# Tuning a nanobody against a 4-vinyl reductase 4VR domain-containing protein

The target, a 4-vinyl reductase 4VR domain-containing protein from Gammaproteobacteria: MYGVIFDFLRSYVIERHGGRDTWETLLNEAGIGYKVYFPVAQYPDEEIVTLATTAARMLKTPLPAVLEDFGHYAGPQLITYYDMFVRPEWRTFEVLENASARIHDAIHRYNPKRLPPKLVAERPEPNRLNLTYESERKLCMVAKGIIRGLKDHFGETVSIKETQCMHSGADCCRFELVRT

The starting nanobody, numbered sequentially like the target: QVQLQESGGGLVQAGGSLRLSCAASGGTFRTLAMAWFRQAPGKAREFAAGIIWRSGLTDYEDSVKGRFTISRDNAKNTMYLQMNSLKPEDTAVYYCAAEALVFDEETDTISWTAYWGKGTQVTVSS

Backbone model:
């Protein structure tokens, strides 16, 4: 998980869940203490899961719901954060397709020892997109939330069907998107 | 190509102060974070202080905490390090580092990469 996602988690907690005091309490309750997440550095996926699990406990909210709500917040934040690289004609599908391609190229050029990109996009029809997200299964709800956040950001009607959700031990999440 | 230019190093007596600057320029880029690293004679390069560009959130190595203050000017793509209560053990070459998203017009690609300055010498005499 890239550090920029943790900075969005901080912003999410501050804006939606009780301010800086809640973020500081969350870090302490998670056993992390004071920490700064640097954007292009990678951190264990377990660390964001630990923070979200702790937040879910503190908010008395199911973990999957917290993860999806965070993803929904983070989607538009990513568009704003990378706006100079997002073409004005792009919508939900184009953002997802180009995120897959550009992340793959950047990882291999910048750090050739890193694993391949976790996100694969396939466009079988103009109004359909299939996504495969290879990650720890607990993160599928973040990815689903991000997709929801993007479609809402662009004002598009997109159905999201999660197929073969792998929260119980498999290595990927699959989404079938249909734009109407 | 992104370039980093450090300034403000020099010789100072123990207990004195210096202010370092690092400006990022060149190419099409967005700064994500900047940091100061330092390398004392015979030692590895070590993190001293860093700042997240979007949030302004800062982090410090324990030995400089409370004495050093990092700050930024977003409009100038410039980071500053105010170093107070300097000790002889702070003697090092101080390197500016930047993490950036960079657009490469020739390949039509975006990269995430770190850039380093040439370093500036800080010498603290007893």
């Amino acid at each position: 998980m890239y550090g920029v996602i943790f900075d969005f988690l901080r912003s999410y907690v501050i804006e939606r869940h009780g301010g800086r005091d809640t973020w500081e309490t969350l870090l302490n309750e998670a056993g992390i203490g004071y920490k700064v997440y640097f954007p292009v550095a990678q951190y264990p996926d377990e660390e964001i899961v630990t923070l979200a699990t702790t937040a879910a406990r503190m908010l008395k909210t199911p973990l999957p719901a917290v993860l999806e709500d965070f993803g929904h917040y983070a989607g538009p934040q990513l568009i704003t954060y990378y706006d100079m690289f997002v073409r004005p004609e792009w919508r939900t599908f184009e953002v997802l397709e180009n995120a897959s391609a550009r992340i793959h190229d950047a990882i291999h050029r910048y750090n050739p020892k890193r694993l391949p990109p976790k996100l694969v996009a396939e466009r079988p029809e103009p109004n359909r997109l299939n996504l495969t997200y290879e990650s720890e299964r607990k993160l599928c709800m973040v990815a689903k939330g991000i997709i929801r956040g993007l479609k809402d950001h662009f004002g598009e009607t997109v159905s999201i069907k999660e197929t073969q959700c792998m929260h119980s031990g498999a290595d990927c999440c699959r989404f079938e998107l249909v734009r109407t | 190509q992104v370039q980093l230019q450090e300034s403000g190093g020099g010789l100072v007596q123990a207990g004195g102060s210096l202010r370092l600057s690092c400006a990022a320029s060149g190419g099409t880029f967005r700064t994500l974070a900047m940091a100061w690293f330092r390398q004392a004679p015979g030692k590895a390069r070590e993190f001293a202080a860093g700042i997240i560009w979007r949030s302004g959130l800062t982090d410090y190595e324990d030995s400089v905490k409370g004495r050093f203050t990092i700050s930024r000017d977003n409009a100038k793509n410039t980071m500053y390090l105010q170093m107070n209560s300097l000790k002889p053990e702070d003697t090092a070459v101080y390197y500016c580092a930047a993490e950036a998203l960079v657009f490469d017009e020739e390949t039509d690609t975006i990269s995430w990469t770190a850039y380093w300055g040439k370093g500036t010498q800080v010498t603290v005499s007893s």

All structures here, and all verdicts on whether binding rises, falls or holds, are computed rather than measured.

## L57->Y

In the binder's CDR2, L57 rests against the target's R10 and V36. How does tyrosine fare there?

The mutant underperforms the starting design in silico. It cannot be placed reliably on the target, so any problem with the ring's bulk is conjecture. Leucine stays.

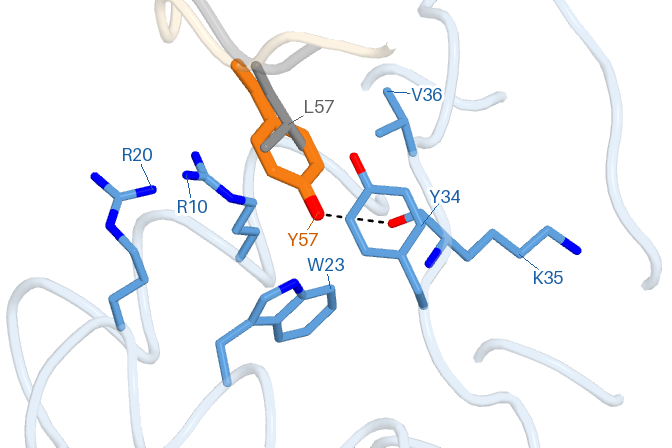
L57->Y near target R10 and V36, with the old side chain gray, the new one orange and target residues blue. The close-ups each come from a single predicted structure, whose polar contacts are dashed; only those that persist from model to model count as bonds in the text.

## W112->F

W112, in CDR3, touches target Y2, V40 and Y82. What happens with a smaller aromatic ring?

Computed binding goes up, and this mutant becomes the incumbent. F112 meets target V40 and A101 and forms a backbone hydrogen bond with target R102, while binder R30 gains contact with target Y81. The smaller ring may let the loop settle better.

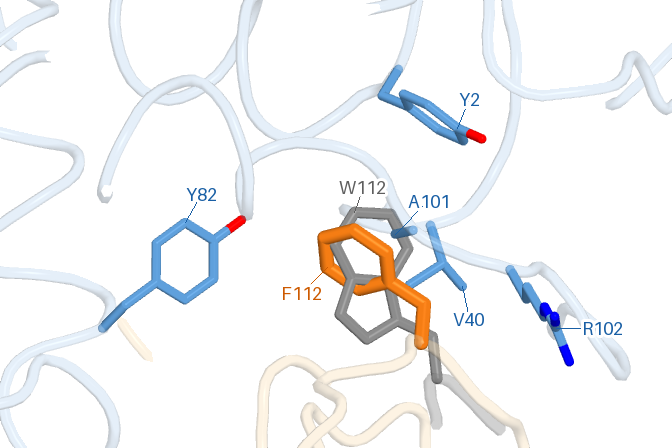
W112->F with target Y2, V40, Y82, A101 and R102.

## S55->A

S55 of CDR2 only grazes target D7 and R10. Does its hydroxyl matter?

The predicted effect is strongly negative, and no dependable complex emerges. Such faint contacts do not explain the loss, though the serine might support the loop's shape.

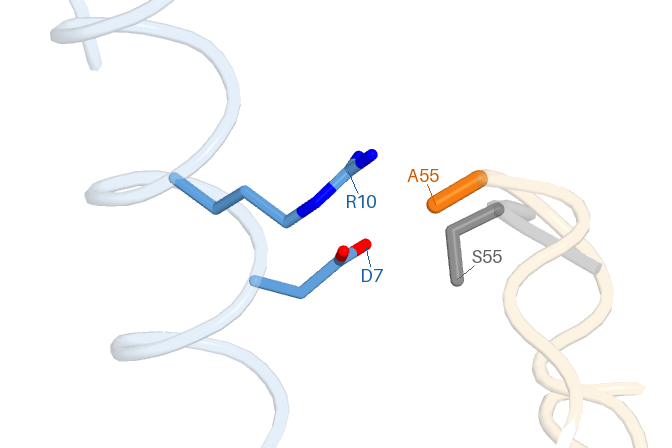
S55->A beside target D7 and R10.

## R54->T

R54, also in CDR2, forms a salt bridge with target D7, hydrogen-bonds to that residue's backbone and to S11 and Q77, and lies against F8 and Y81. Can threonine stand in?

The substitution is expected to hurt badly. The binding arrangement becomes uncertain, plausibly because a short, neutral side chain cannot span those partners.

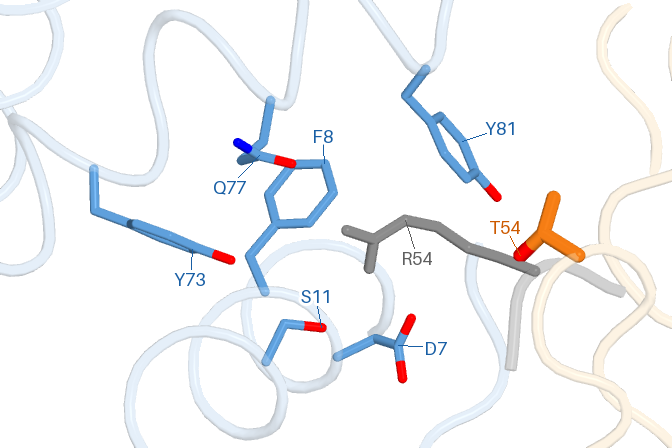
R54->T among target D7, F8, S11, Q77 and Y81.

## R30->Y/A33->V/F103->Y

In CDR1, R30 pairs with target D83, hydrogen-bonds to the Y81 backbone and touches Y81 and F85, while A33 meets target F38 and P39. F103 of CDR3 leans on target F85. What comes of changing all three?

This mutant is predicted to bind much more weakly and has no trustworthy placement. Losing the salt bridge is one possible cause, but the substitutions cannot be judged separately.

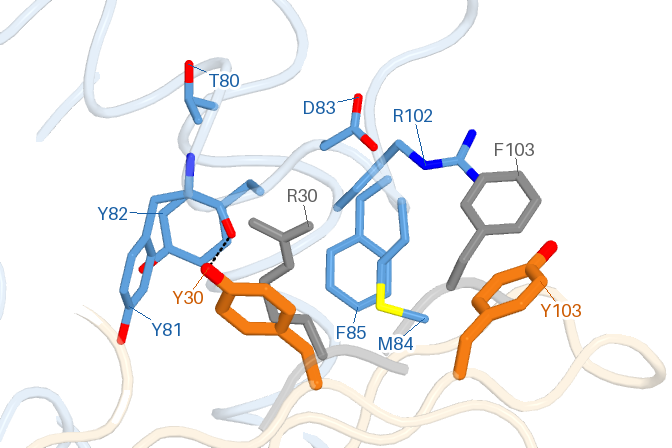
R30->Y and F103->Y near target Y81, D83 and F85.

## L101->I

The binder's L101, in CDR3, contacts target Y82 and F85. What does moving its branch point do?

The mutant far outperforms the incumbent in silico and replaces it. I101 keeps both contacts and adds target M84. The binder shifts: its I110 also reaches M84 and its E99 hydrogen-bonds to target Y110, although its A33 leaves target F38 and P39. Isoleucine's shape seems to seat CDR3 better on this hydrophobic patch.

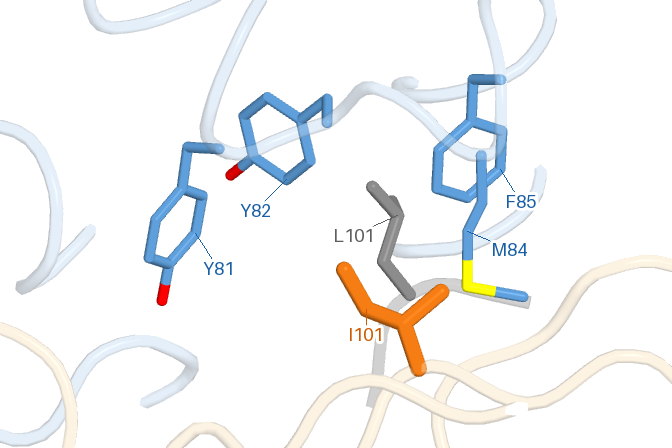
L101->I against target Y82, M84 and F85.

## I52->M

I52 of CDR2 sits against target V36, F38 and P39. Is a longer, more flexible side chain suited to this spot?

Computed binding drops sharply, and the model finds no convincing fit. This loop of the target may prefer a compact, branched partner.

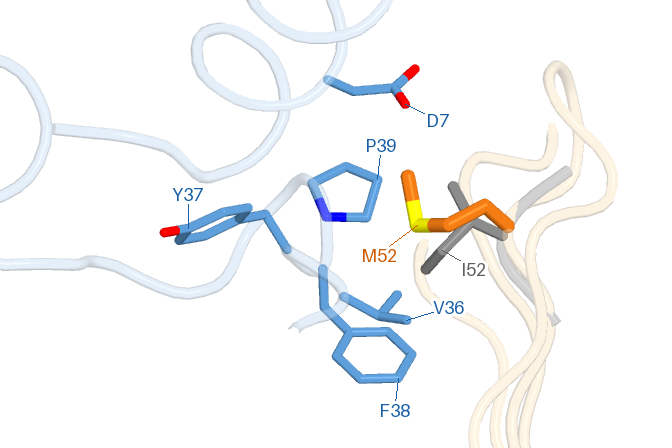
I52->M near target V36, F38 and P39.

## I52->V/T58->A/F103->R

Besides I52 and its three contacts, this mutant alters T58 in CDR2, whose backbone hydrogen-bonds to target Y34, and F103, which now only brushes target M84. How does the combination do?

It is expected to help, and it becomes the incumbent. V52 retains target F38 and P39, A58 keeps the backbone bond, and R103 hydrogen-bonds to the backbone of target M84. That new bond could contribute, but this comparison cannot assign credit.

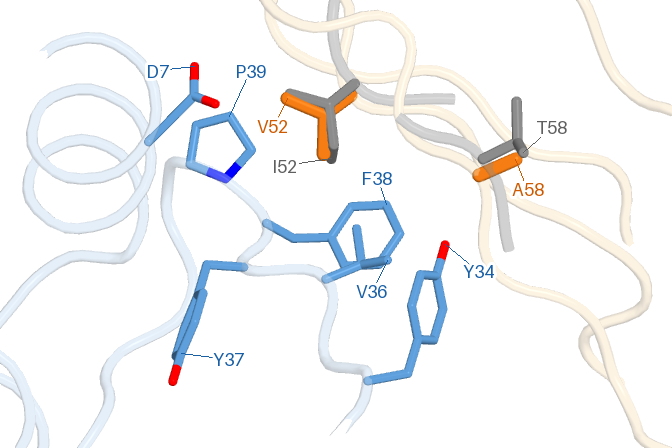
I52->V and T58->A with target Y34, V36, F38 and P39.

## I51->V/L57->Y/D59->E

Within CDR2, I51 skims target F38, L57 contacts target R10 and V36, and D59 lies against target V36 and F38. What follows when all three change?

The mutant underperforms by a wide margin in silico. V51 makes no lasting contact, Y57 keeps only R10, and E59 trades F38 for target Y34. Binder A58 also loses its backbone bond to Y34. CDR2's fit appears disturbed, though no single substitution can be blamed.

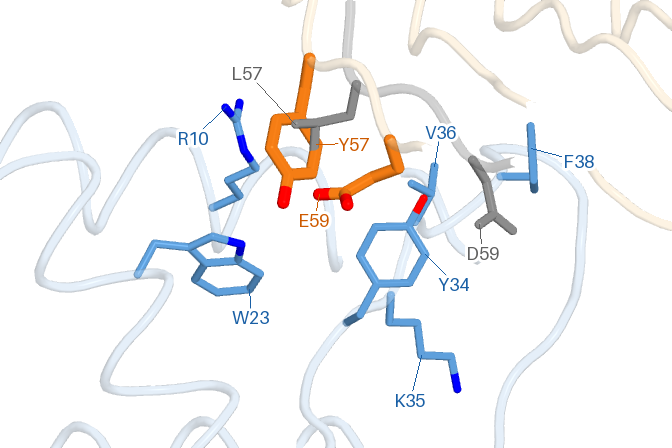
D59->E and L57->Y around target R10, Y34, V36 and F38.

## D59->R

The binder's D59 touches target V36 and F38 and has no salt bridge. What if its charge is reversed?

Predicted binding goes down. R59 keeps only F38, and binder R30 loses a hydrogen bond to the backbone of target T80. The short aspartate may simply fit this surface better.

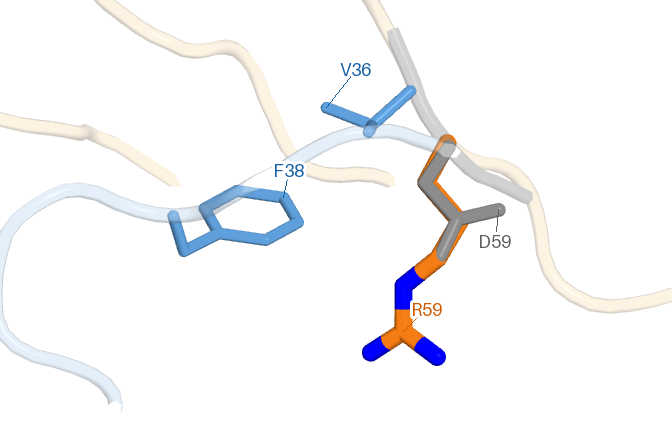
D59->R beside target V36 and F38.

## R54->I

The binder's R54 combines polar bonds to target D7, S11 and Q77 with packing against F8 and Y81. Would a purely hydrophobic side chain serve?

The predicted effect is large and negative. I54 touches only Y81, and the binder shifts, with its I101 and I110 both leaving target M84. As with threonine, the loss of arginine's polar network is the likely cause.

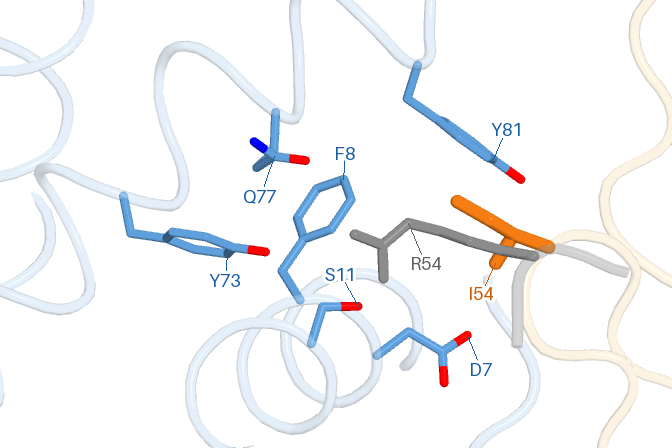
R54->I with target D7, F8, S11, Q77 and Y81.

## I110->V

I110 in CDR3 rests on target M84 and F85. What does removing one carbon do?

Computed binding is essentially unchanged, and the incumbent keeps isoleucine. V110 reaches both residues, suggesting that the extra carbon adds little.

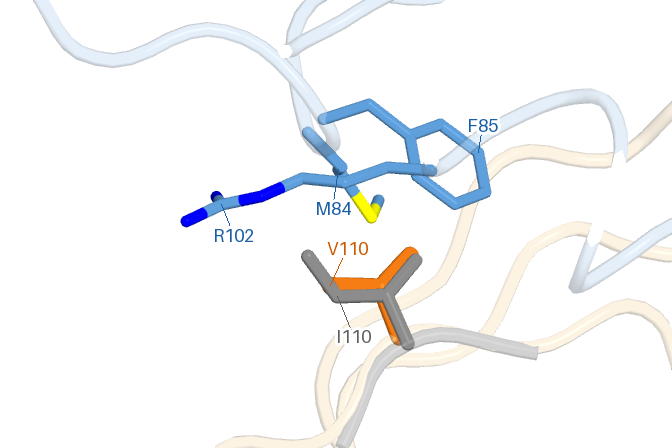
I110->V next to target M84 and F85.

## F112->Y

In the incumbent, F112 nestles among target V40, Y82, F85, A106, I107 and Y110. How is an added hydroxyl received?

The mutant is predicted to bind more weakly. Y112 keeps only V40 of that set, moving to target A101 and I103 and making backbone bonds with target R102 and H104. As the binder shifts, its R30 loses the salt bridge to target D83. The largely hydrophobic pocket probably accommodates a hydroxyl poorly.

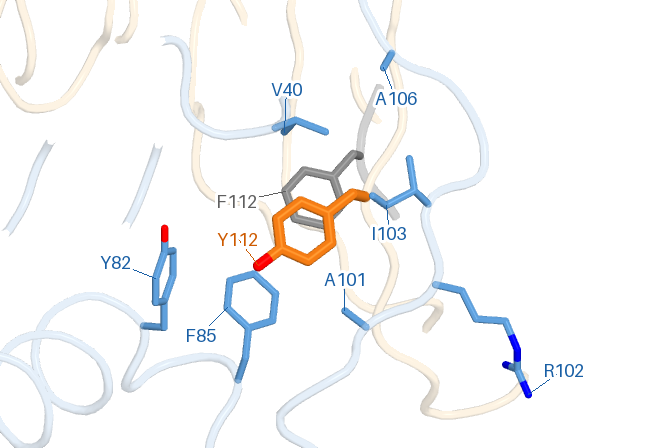
F112->Y with target V40, Y82, F85, A101, R102 and I103.

## R54->S/R103->L/F112->E

On the binder, R54 holds its network around target D7, R103 bonds to the backbone of target M84, and F112 fills the pocket by target V40 and Y82. What results from replacing them together?

Computed binding falls steeply. S54 keeps just a hydrogen bond to D7, L103 touches target F85, and E112 contacts V40 and Y82, hydrogen-bonding to the latter. Lost reach at 54 and a charge in a hydrophobic pocket are both plausible, unseparated causes.

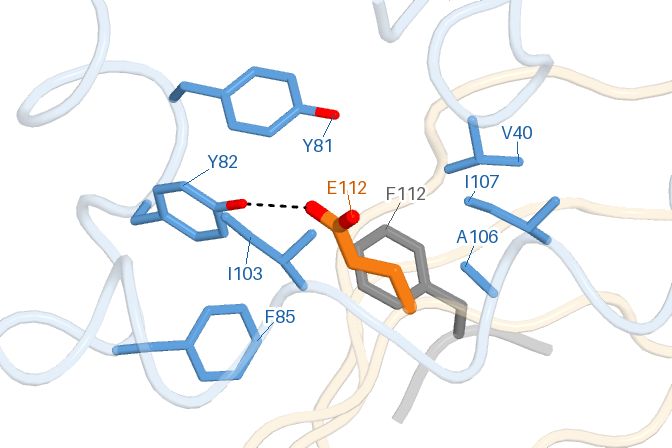
F112->E among target V40, Y82, F85 and I107.

## F29->L/R54->Y/F112->L

F29 of CDR1 just brushes target M84, whereas binder R54 and F112 are closely engaged around target D7 and Y82, respectively. How do two leucines and a tyrosine compare?

Together they are expected to hurt greatly. L29 remains marginal. Y54 touches target D7, F8 and Y81 and bonds to S11, but forms no salt bridge, while L112 retains only target V40, I107 and Y110. Either loss could matter.

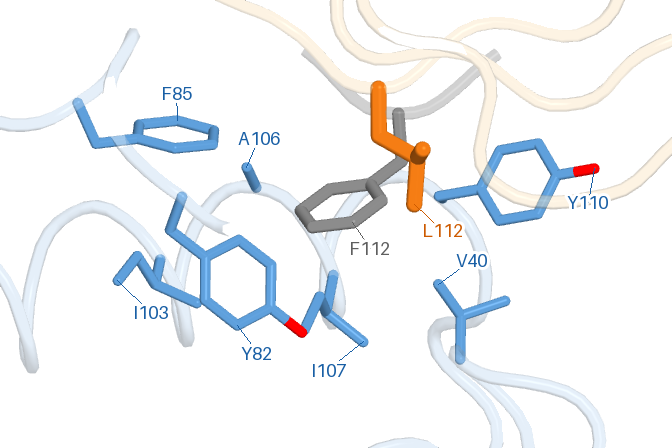
F112->L with target V40, Y82, F85, I107 and Y110.

## R103->F

The binder's R103 hydrogen-bonds to the backbone of target M84. What does restoring the original phenylalanine do?

The mutant underperforms in silico. F103 lies against target M84 and F85, but the hydrogen bond disappears, and binder I101 and I110 lose M84. This suggests that arginine itself is useful in this background.

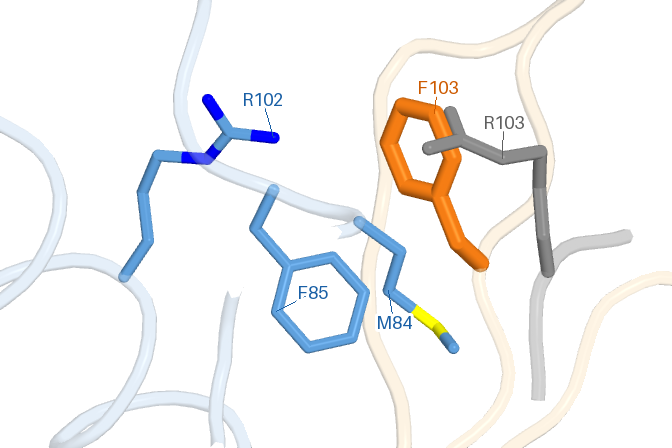
R103->F near target M84, F85 and R102.

## The resulting design and what the predictions favor

The best design carries I52->V/T58->A/L101->I/F103->R/F112 in place of W112. It is predicted to bind far more tightly than the start, through a confidently modelled interface.

Its sequence: QVQLQESGGGLVQAGGSLRLSCAASGGTFRTLAMAWFRQAPGKAREFAAGIVWRSGLADYEDSVKGRFTISRDNAKNTMYLQMNSLKPEDTAVYYCAAEAIVRDEETDTISFTAYWGKGTQVTVSS

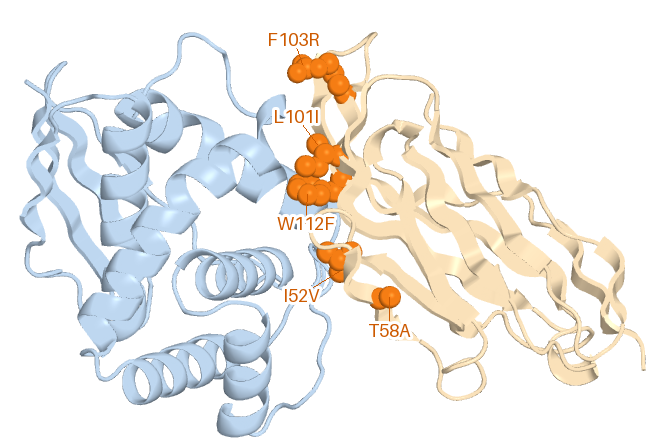
The final complex, with the target pale blue, the binder pale orange and side chains that differ from the start as orange spheres.

The predictions favor a hydrophobic CDR3 against the target's Y82, M84 and F85: isoleucine at binder position 101, isoleucine or valine at 110, and phenylalanine at 112, reaching toward target V40 and I107. Binder E99 and R103 add hydrogen bonds to target Y110 and the M84 backbone.

They also favor arginine at binder position 54, facing target D7, S11 and Q77, since every mutant lacking it fares far worse. Binder R30 pairs with target D83, though it is never changed alone. Along the target's V36 to P39 loop, the preferred side chains are a compact, branched one at binder 52, leucine at 57 and aspartate at 59.

The computed outcomes argue against methionine at binder 52, tyrosine at 57 or 112, arginine at 59, and alanine in place of S55, however little that serine touches.